The target is a tetratricopeptide repeat protein from Gammaproteobacteria, and the sequence here may be just one domain of it. The site is a mostly helical surface with a few loop residues, mixing charged, polar and hydrophobic side chains.

Target sequence: MRTRINEAILLRKRGSHKESRQLLRTVLANSFYAASAHLNIAWSYDNEGKEQQAIEHYRLALKGPLSPNERFDALFGLASTYRSLGCYEDALDYFQQTITEFPSNLETQPFYAMCLYPFNLKMQVSISENYP

The starting design is a 93-residue minibinder: DDDDDDIKKEIFRFFDKLLLRKIREYIKYAEEKNGKVTEEELKEFLEKVKEEVKEELEKKFPSLDKKTVEEIVKEFEEIFKIAVEEIKKRLGR

In silico complex, binder last:
């Protein structure tokens, strides 16, 4: 099962997202690996810009056993996906949880702060004016 | 019209992924220097980041005009400096 997850990671990194997800779905029946498989499915959807499908799988991953590194990736990924959708209340909640559980992962702090600042609005306006 | 929103979302998604990568590069760099990055070293790091960000944006989005690329790079630099200050608070005491 871990070997299939590792193969699916390689497929995702090569851009073979559908094939990666097909392989990961064969792992979902195994309760020990299902959470890790969901996390990797979520990453695959995120890489394709399919935020709603990614959120669904991040949430499923967080309901099962994850290593500390995998749990960080799931929480941070979920928060970041909410932020990219403009769902700042949900993004802040999950960034706060990420900081609480993983205070040494300093990279979370700037992304939490960006949910509080008008940076998103400023850049959105600039792009809209030049690409109507 | 939905395609225009998808392009903007793609730019924001790329920006965030690039920002996370550069923040992690800075954290690794700063840890290798035991949290003691000089002002000169930071200035050099920032110049390298700006150049790399501009190149990656132009490669990923060749249809963006130069003014738009310059504005995105300027915004990236501003945010990256804020991110560095947040990191320094946690590393420096």
């Amino acid at each position: 099962m871990r070997t299939r997850i590792n193969e699916a990671i390689l497929l995702r990194k090569r851009g073979s997202h559908k094939e990666s997800r097909q392989l990961l779905r064969t792992v979902l029946a195994n309760s020990f690996y299902a959470a890790s498989a969901h996390l990797n499915i979520a990453w695959s959807y995120d890489n394709e810009g399919k935020e709603q499908q990614a959120i669904e799988h991040y949430r499923l991953a967080l309901k099962g056993p994850l290593s500390p590194n995998e749990r960080f990736d799931a929480l941070f990924g979920l928060a970041s996906t909410y932020r990219s959708l403009g769902c700042y209340e949900d993004a802040l909640d999950y960034f706060q949880q990420t900081i609480t559980e993983f205070p040494s992962n300093l990279e979370t702090q700037p992304f939490y702060a960006m949910c509080l600042y008008p940076f998103n609005l400023k850049m959105q306006v600039s792009i809209s004016e030049n690409y109507p | 019209d939905d395609d225009d929103d998808d392009i903007k979302k793609e730019i924001f998604r790329f920006f965030d992924k690039l920002l996370l990568r550069k923040i992690r590069e800075y954290i690794k760099y700063a840890e290798e220097k035991n949290g003691k990055v000089t002002e000169e070293e930071l200035k050099e790091f920032l110049e390298k980041v700006k150049e790399e960000v501009k190149e990656e944006l132009e490669k990923k989005f060749p249809s963006l005009d130069k003014k738009t690329v310059e504005e995105i790079v300027k915004e990236f630099e501003e945010i990256f400096k804020i991110a560095v200050e947040e990191i320094k608070k946690r590393l420096g005491r």

The binder meets the target mainly through its first and third helices, and each variant is made from the best design so far. Every structure and every effect on binding below is a computed prediction, presumably a sensible one, and none has been measured.

What does D6K/T68V/E75L do to the starting design? Binder Asp6 has no steady contact, while on the third helix Thr68 hydrogen-bonds to target Asn130 and Glu75 rests against target Phe119. The variant scores above the start, and all three changes carry forward. Leu75 lies against target Lys122 and Met123, Val68 only grazes the surface, and Lys6 finds no steady partner. Leucine probably suits this greasy patch better than a carboxylate, though its effect is not isolated.

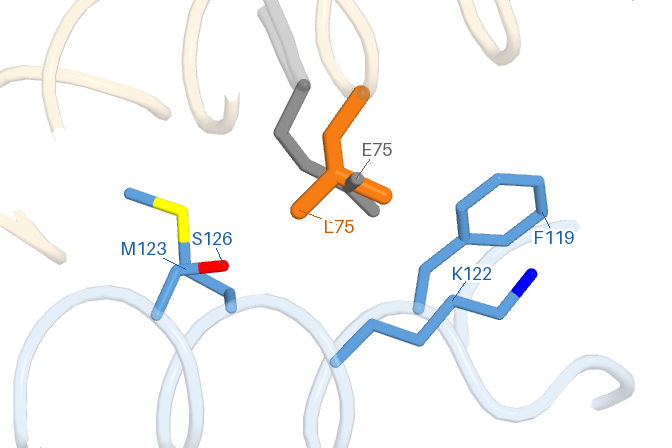
E75L beside target Phe119, Lys122 and Met123, with the old side chain in gray, the new one in orange and target residues in blue. Only one of the repeated predictions is pictured each time, with dashes for its possible hydrogen bonds; only those that persist from model to model count as bonds in the text.

How does L20T/I23Q/E71D fare? Binder Leu20 touches target Phe76, Glu107 and Phe111, Ile23 meets target Glu107 and Pro110, and Glu71 hydrogen-bonds to target Ser126. This variant comes out far behind in the prediction. Thr20 hardly reaches the target, and Asp71 loses the hydrogen bond while staying near the like charge of target Glu129. Gln23 bonds to the target's Glu107 backbone, apparently too little to repay the lost hydrophobic packing.

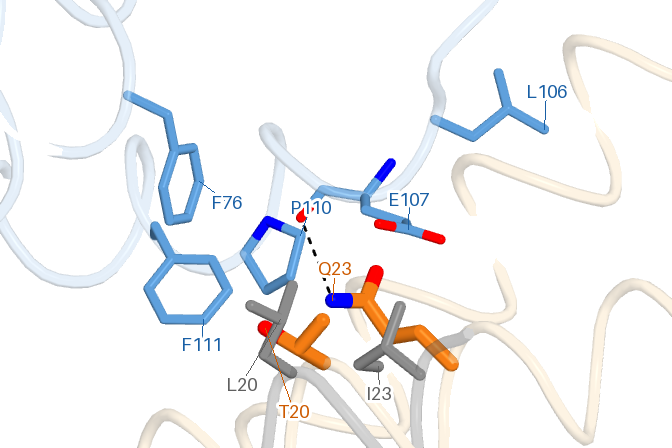
L20T and I23Q with target Phe76, Glu107, Pro110 and Phe111.

What happens when two positive residues trade places in K9R/R13K? Binder Lys9 forms a salt bridge with target Glu51, and Arg13 only skims target Asp46, Asn47 and Gly49. The swap comes out ahead and is kept. Arg9 retains the bridge and leans on target Ser84 and Leu85, while Lys13 pairs with both Asp46 and Glu51 of the target. Net charge is unchanged, so the gain likely comes from how the side chains fit.

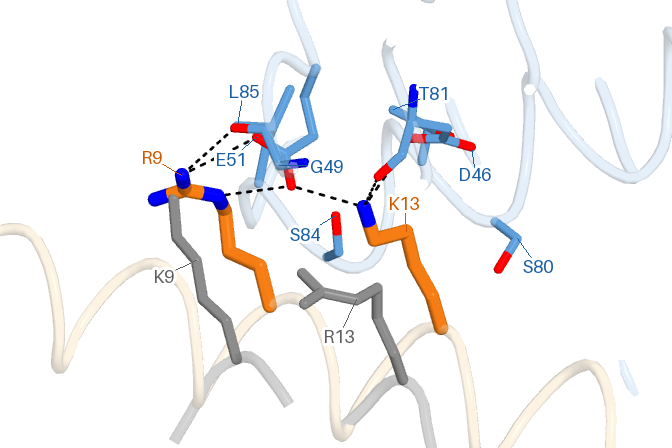
K9R and R13K around target Asp46, Glu51, Ser84 and Leu85.

What about F15Y/L20M? Binder Phe15 sits against target Met114, Phe119 and Met123, and Leu20 against target Phe72, Phe76, Glu107 and Phe111. The pair scores far below the best design so far. Tyr15 loses target Phe119, while Met20 keeps all of leucine's partners. A hydroxyl may be unwelcome in an oily patch, and flexible methionine may cost more to hold still, but the contacts only partly explain so large a drop.

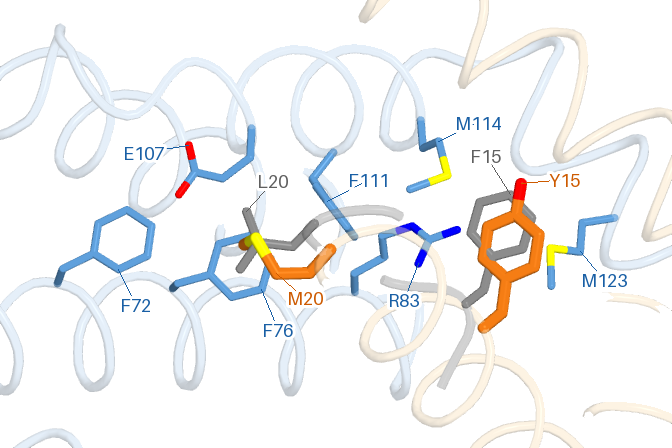
F15Y and L20M among target Phe72, Phe76, Phe111, Met114 and Met123.

Where does D4A/F12I land? Binder Asp4 touches target Tyr131, and Phe12 spans target Arg83, Ser84, Met123, Gln124 and Ile127. The prediction puts this variant ahead, making it the best design so far. Ala4 still touches the tyrosine, and Ile12 keeps its neighbours except target Gln124, though a backbone hydrogen bond to target Arg83 goes. The contacts offer no clear explanation, but a smaller hydrophobic side chain may fit more comfortably.

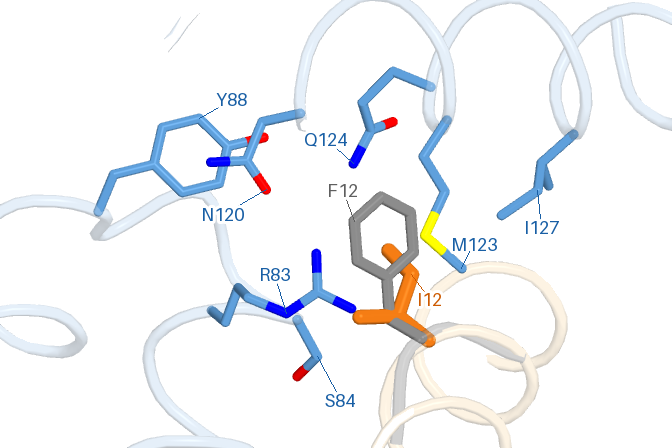
F12I with target Arg83, Ser84, Met123, Gln124 and Ile127.

How does the design respond to I7R/L91H? Binder Ile7 rests on target Tyr131, and Leu91, at the end of the third helix, on target Leu106. The variant scores below the best design so far. Arg7 stays on the tyrosine, but His91 has no lasting contact, and binder Lys8 loses its hydrogen bond to the target's Tyr131 backbone. Making both hydrophobic residues polar may loosen the edges of the interface.

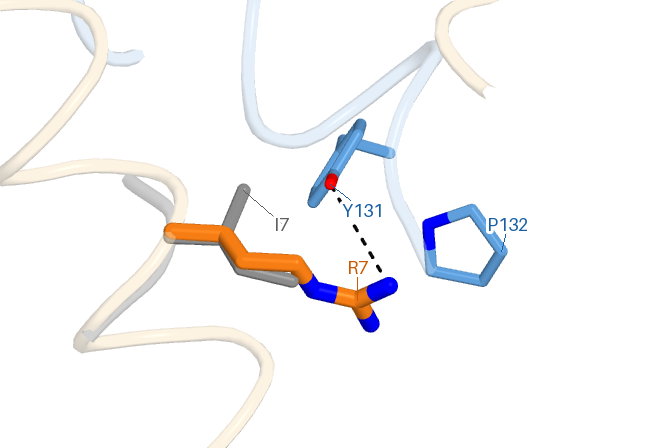
I7R next to target Tyr131 and Pro132.

What comes of F15N/L64I? Binder Phe15 covers target Met114, Phe119 and Met123, and Leu64, in a loop, touches target Asn130. This one comes out behind. Asn15 reaches only the phenylalanine, and Ile64 has no steady partner. A small amide is probably a poor stand-in for an aromatic ring against methionines, although the loop change may contribute too.

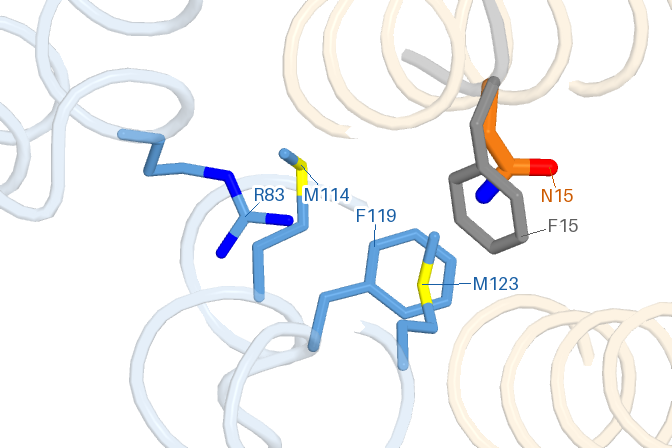
F15N facing target Met114, Phe119 and Met123.

And K8H/I12Y? Binder Lys8 lies along target Ile127 and Tyr131, bonding to the latter's backbone, while Ile12 touches target Arg83, Ser84, Met123 and Ile127. Together the changes score below the best design so far. His8 keeps the packing but loses the hydrogen bond, and Tyr12 gains one to the target's Gln124 backbone. The lost bond may matter more, or position 12 may prefer something smaller than a ring, which would also fit the F12I result.

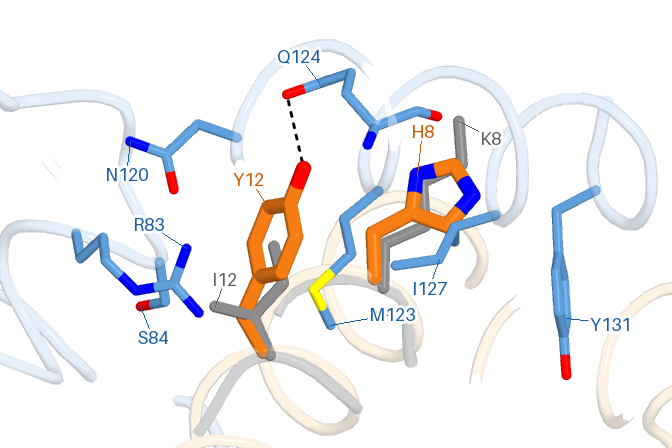
K8H and I12Y with target Arg83, Gln124, Ile127 and Tyr131.

What is the effect of K13R/I79L? Binder Lys13 forms salt bridges with target Asp46 and Glu51, and Ile79 sits on target Pro110, Met114 and Phe119. The variant falls behind in the prediction. Both new residues keep those partners, and Arg13 even adds a hydrogen bond to target Ser84, so their own contacts do not explain the result. Elsewhere, binder Arg9 loses a bond to the target's Gly49 backbone, perhaps because neighbouring arginines crowd each other.

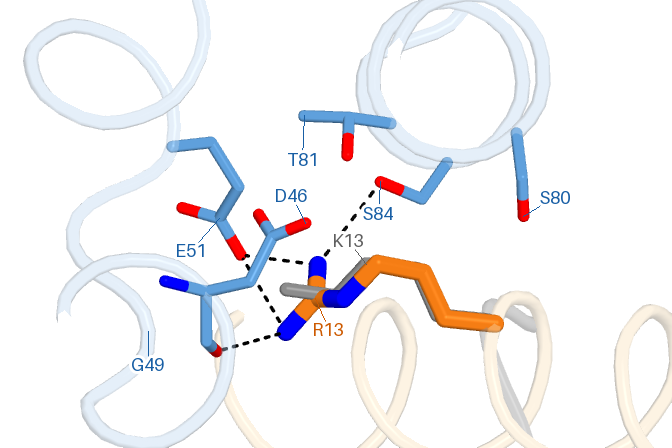
K13R near target Asp46, Glu51, Thr81 and Ser84.

How does R9K/I11L/D16Y turn out? Binder Arg9 pairs with target Glu51, and Ile11 touches target Ile127. Binder Asp16 forms a salt bridge with target Arg83 and a hydrogen bond with target Ser80. The trio scores far below the best design so far. Tyr16 gives up both interactions, despite reaching target Met114, Asn120 and Met123. Lys9 keeps its bridge with less packing, and Leu11 keeps its contact. Losing the aspartate's charge pairing is a plausible cause, though not an isolated one.

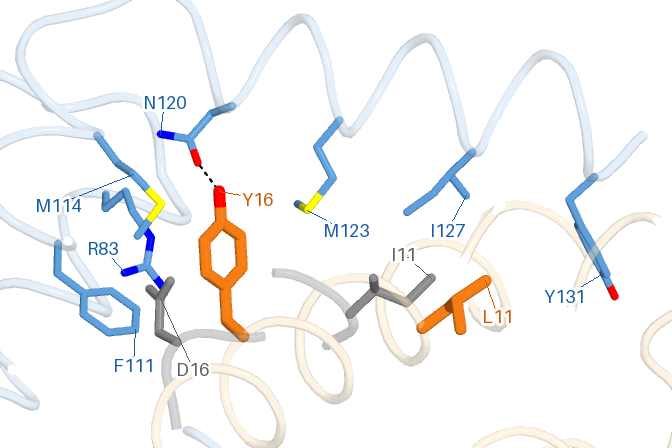
D16Y and I11L with target Arg83, Phe111, Asn120, Met123 and Ile127.

What does R24L/L91I bring? Binder Arg24 makes a salt bridge with target Glu107, and Leu91 leans on target Leu106. The prediction places the variant far behind. Leu24 still touches the glutamate but cannot balance its charge, and Ile91 makes no steady contact. Either loss could matter, as both changes tried at position 91 give up the same leucine contact.

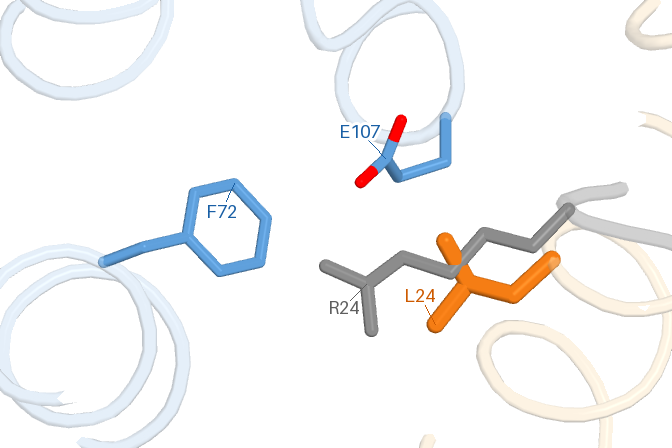
R24L beside target Phe72 and Glu107.

What happens with D1L/D16V? Binder Asp1 just brushes target Gly49, whereas Asp16 lies against target Phe76 and Phe111 as it bonds to target Ser80 and Arg83. This variant scores far below the best design so far. The binder can no longer be placed on the target with confidence, so there are no new contacts to read. Since Asp1 does so little at the interface, suspicion falls on the loss of Asp16, whose polar bonds valine cannot make.

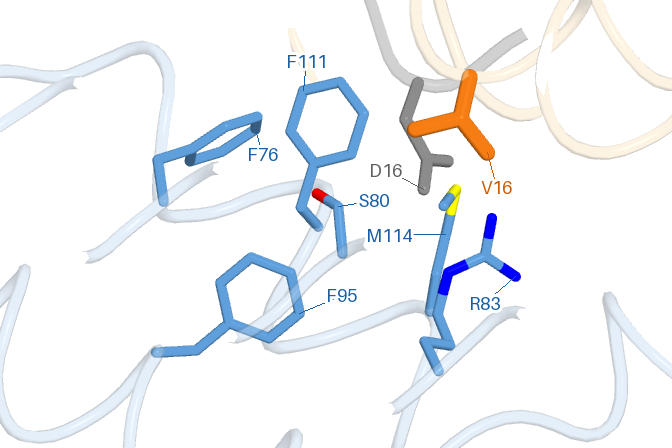
D16V with target Phe76, Ser80, Arg83 and Phe111.

Where do the smaller side chains of I7V/I79A leave things? Binder Ile7 touches target Tyr131, and Ile79 meets target Pro110, Met114 and Phe119. The result is about level, and the changes are not kept. Val7 holds its contact, while Ala79 loses only the proline. Binder Ile82 now reaches that proline and binder Leu19 reaches target Met114, so neighbours may be making up for the missing bulk.

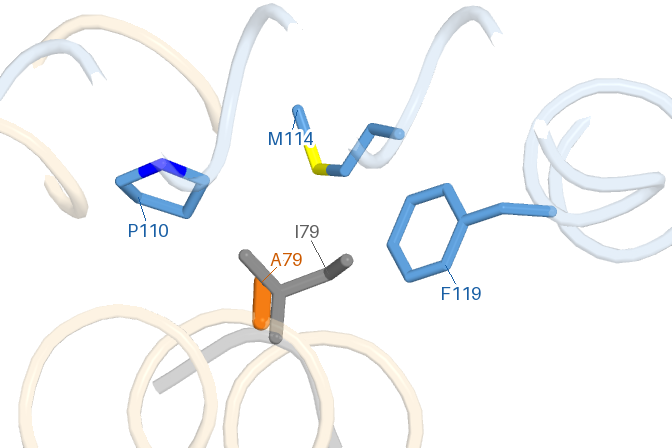
I79A opposite target Pro110, Met114 and Phe119.

How about K6D/D65I? Binder Lys6 hovers at the edge of target Glu48 and Gly49, and Asp65 uses its backbone to hydrogen-bond to target Asn130. The pair comes out behind. Ile65 keeps that bond and Asp6 has no steady contact, while binder Lys8 and Arg9 lose their bonds to the target backbone. A negative charge near target Glu48 may be unfavorable, but so may a greasy residue in the loop.

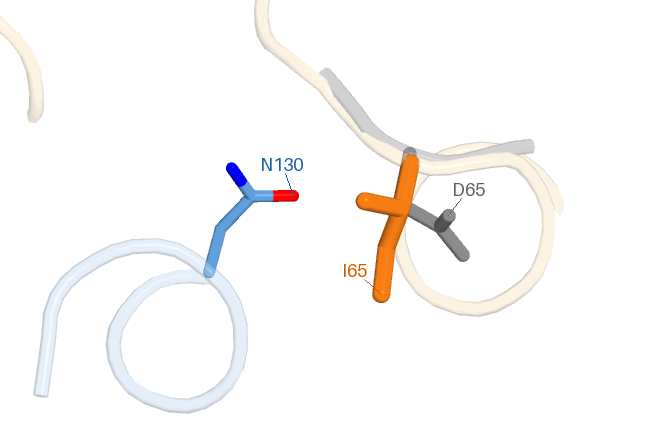
D65I alongside target Asn130.

What follows from K8S/L19G/I27N? Along the binder's first helix, Lys8 engages target Ile127 and Tyr131, Leu19 touches target Phe111, and Ile27 rests on target Leu106 and Glu107. The variant ends up far behind in the prediction. All three replacements make only glancing contact. Packing thins along the helix, and glycine may also destabilize the helix itself, so the blame could well be shared.

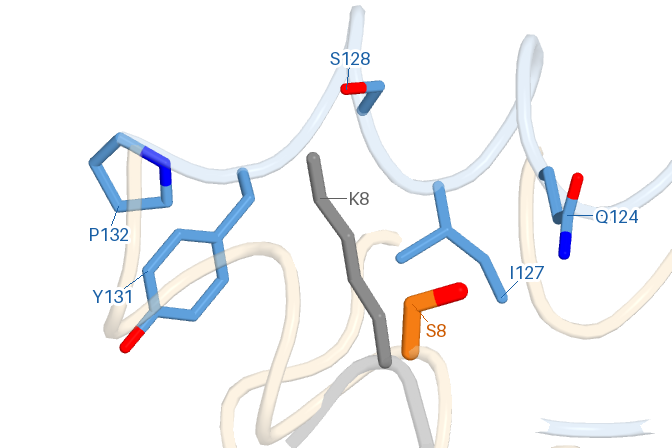
K8S near target Gln124, Ile127 and Tyr131.

How does I27V/K67E compare? Binder Ile27 contacts target Leu106 and Glu107, and Lys67 has no regular partner. It scores about the same as the best design so far, which stays in place. Val27 still reaches the leucine, and Glu67 remains without a steady contact. A smaller hydrophobic residue seems to be enough at position 27.

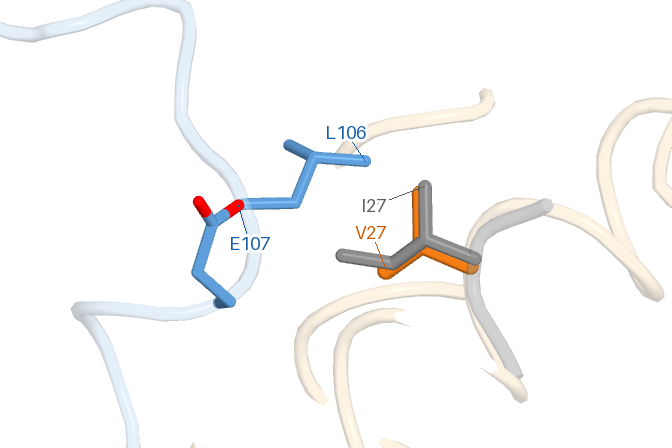
I27V with target Leu106 and Glu107.

What does L19I/L64S do? Binder Leu19 touches target Phe111, and Leu64 touches target Asn130. The prediction is roughly a tie, and neither change carries forward. Ile19 shifts to target Pro110, and Ser64 hydrogen-bonds to target Tyr131. Each exchanges one contact for another, which may be why the balance hardly moves.

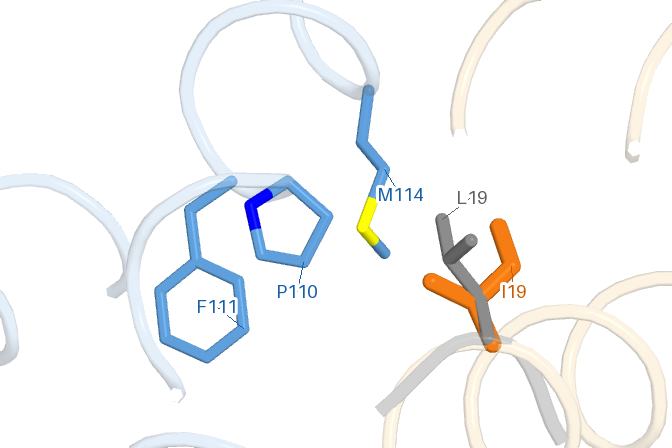
L19I by target Pro110, Phe111 and Met114.

The best design overall carries D4A/D6K/K9R/F12I/R13K/T68V/E75L. It scores far above the starting design, and its interface is predicted with confidence.

Final sequence: DDDADKIKREIIKFFDKLLLRKIREYIKYAEEKNGKVTEEELKEFLEKVKEEVKEELEKKFPSLDKKVVEEIVKLFEEIFKIAVEEIKKRLGR

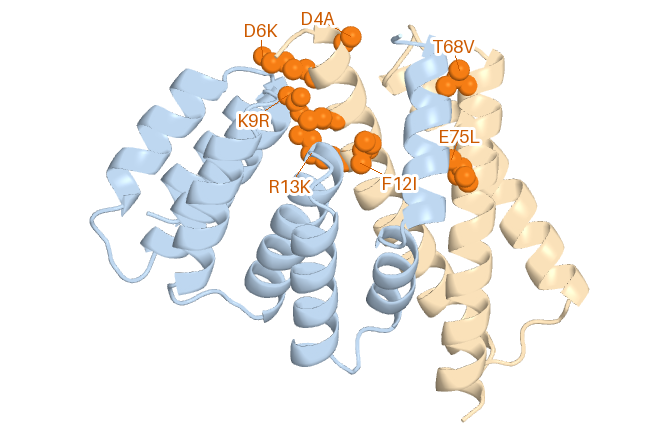
The whole final complex, with the target in pale blue, the binder in pale orange and the side chains that differ from the start as orange spheres.

The predictions favor a binder whose first helix matches the target's alternating charged and oily patches. On the charged side, that means binder Arg9 and Lys13 at the acidic patch of target Asp46 and Glu51, binder Asp16 at target Ser80 and Arg83, and binder Arg24 at target Glu107. Binder Lys8 adds a bond to the target's Tyr131 backbone. Between these, the favored side chains are hydrophobic: binder Ile12 against target Met123 and Ile127, Phe15 against the target's methionines and Phe119, and Leu20 and Ile23 across the target's phenylalanine cluster and Pro110. The third helix supports this with binder Leu75 near target Met123 and binder Leu91 on target Leu106.

The predictions leave room for other small or branched hydrophobic residues at binder positions 7, 19, 27 and 79. They go against variants that remove the salt bridges at 16 or 24, put polar groups at 15, 20 or 23, or lose the contacts made by 8 and 91. Because changes always come in groups here, each of these preferences is an inference. Even a conservative change deserves checking, and a new hydrogen bond is no guarantee of better predicted binding.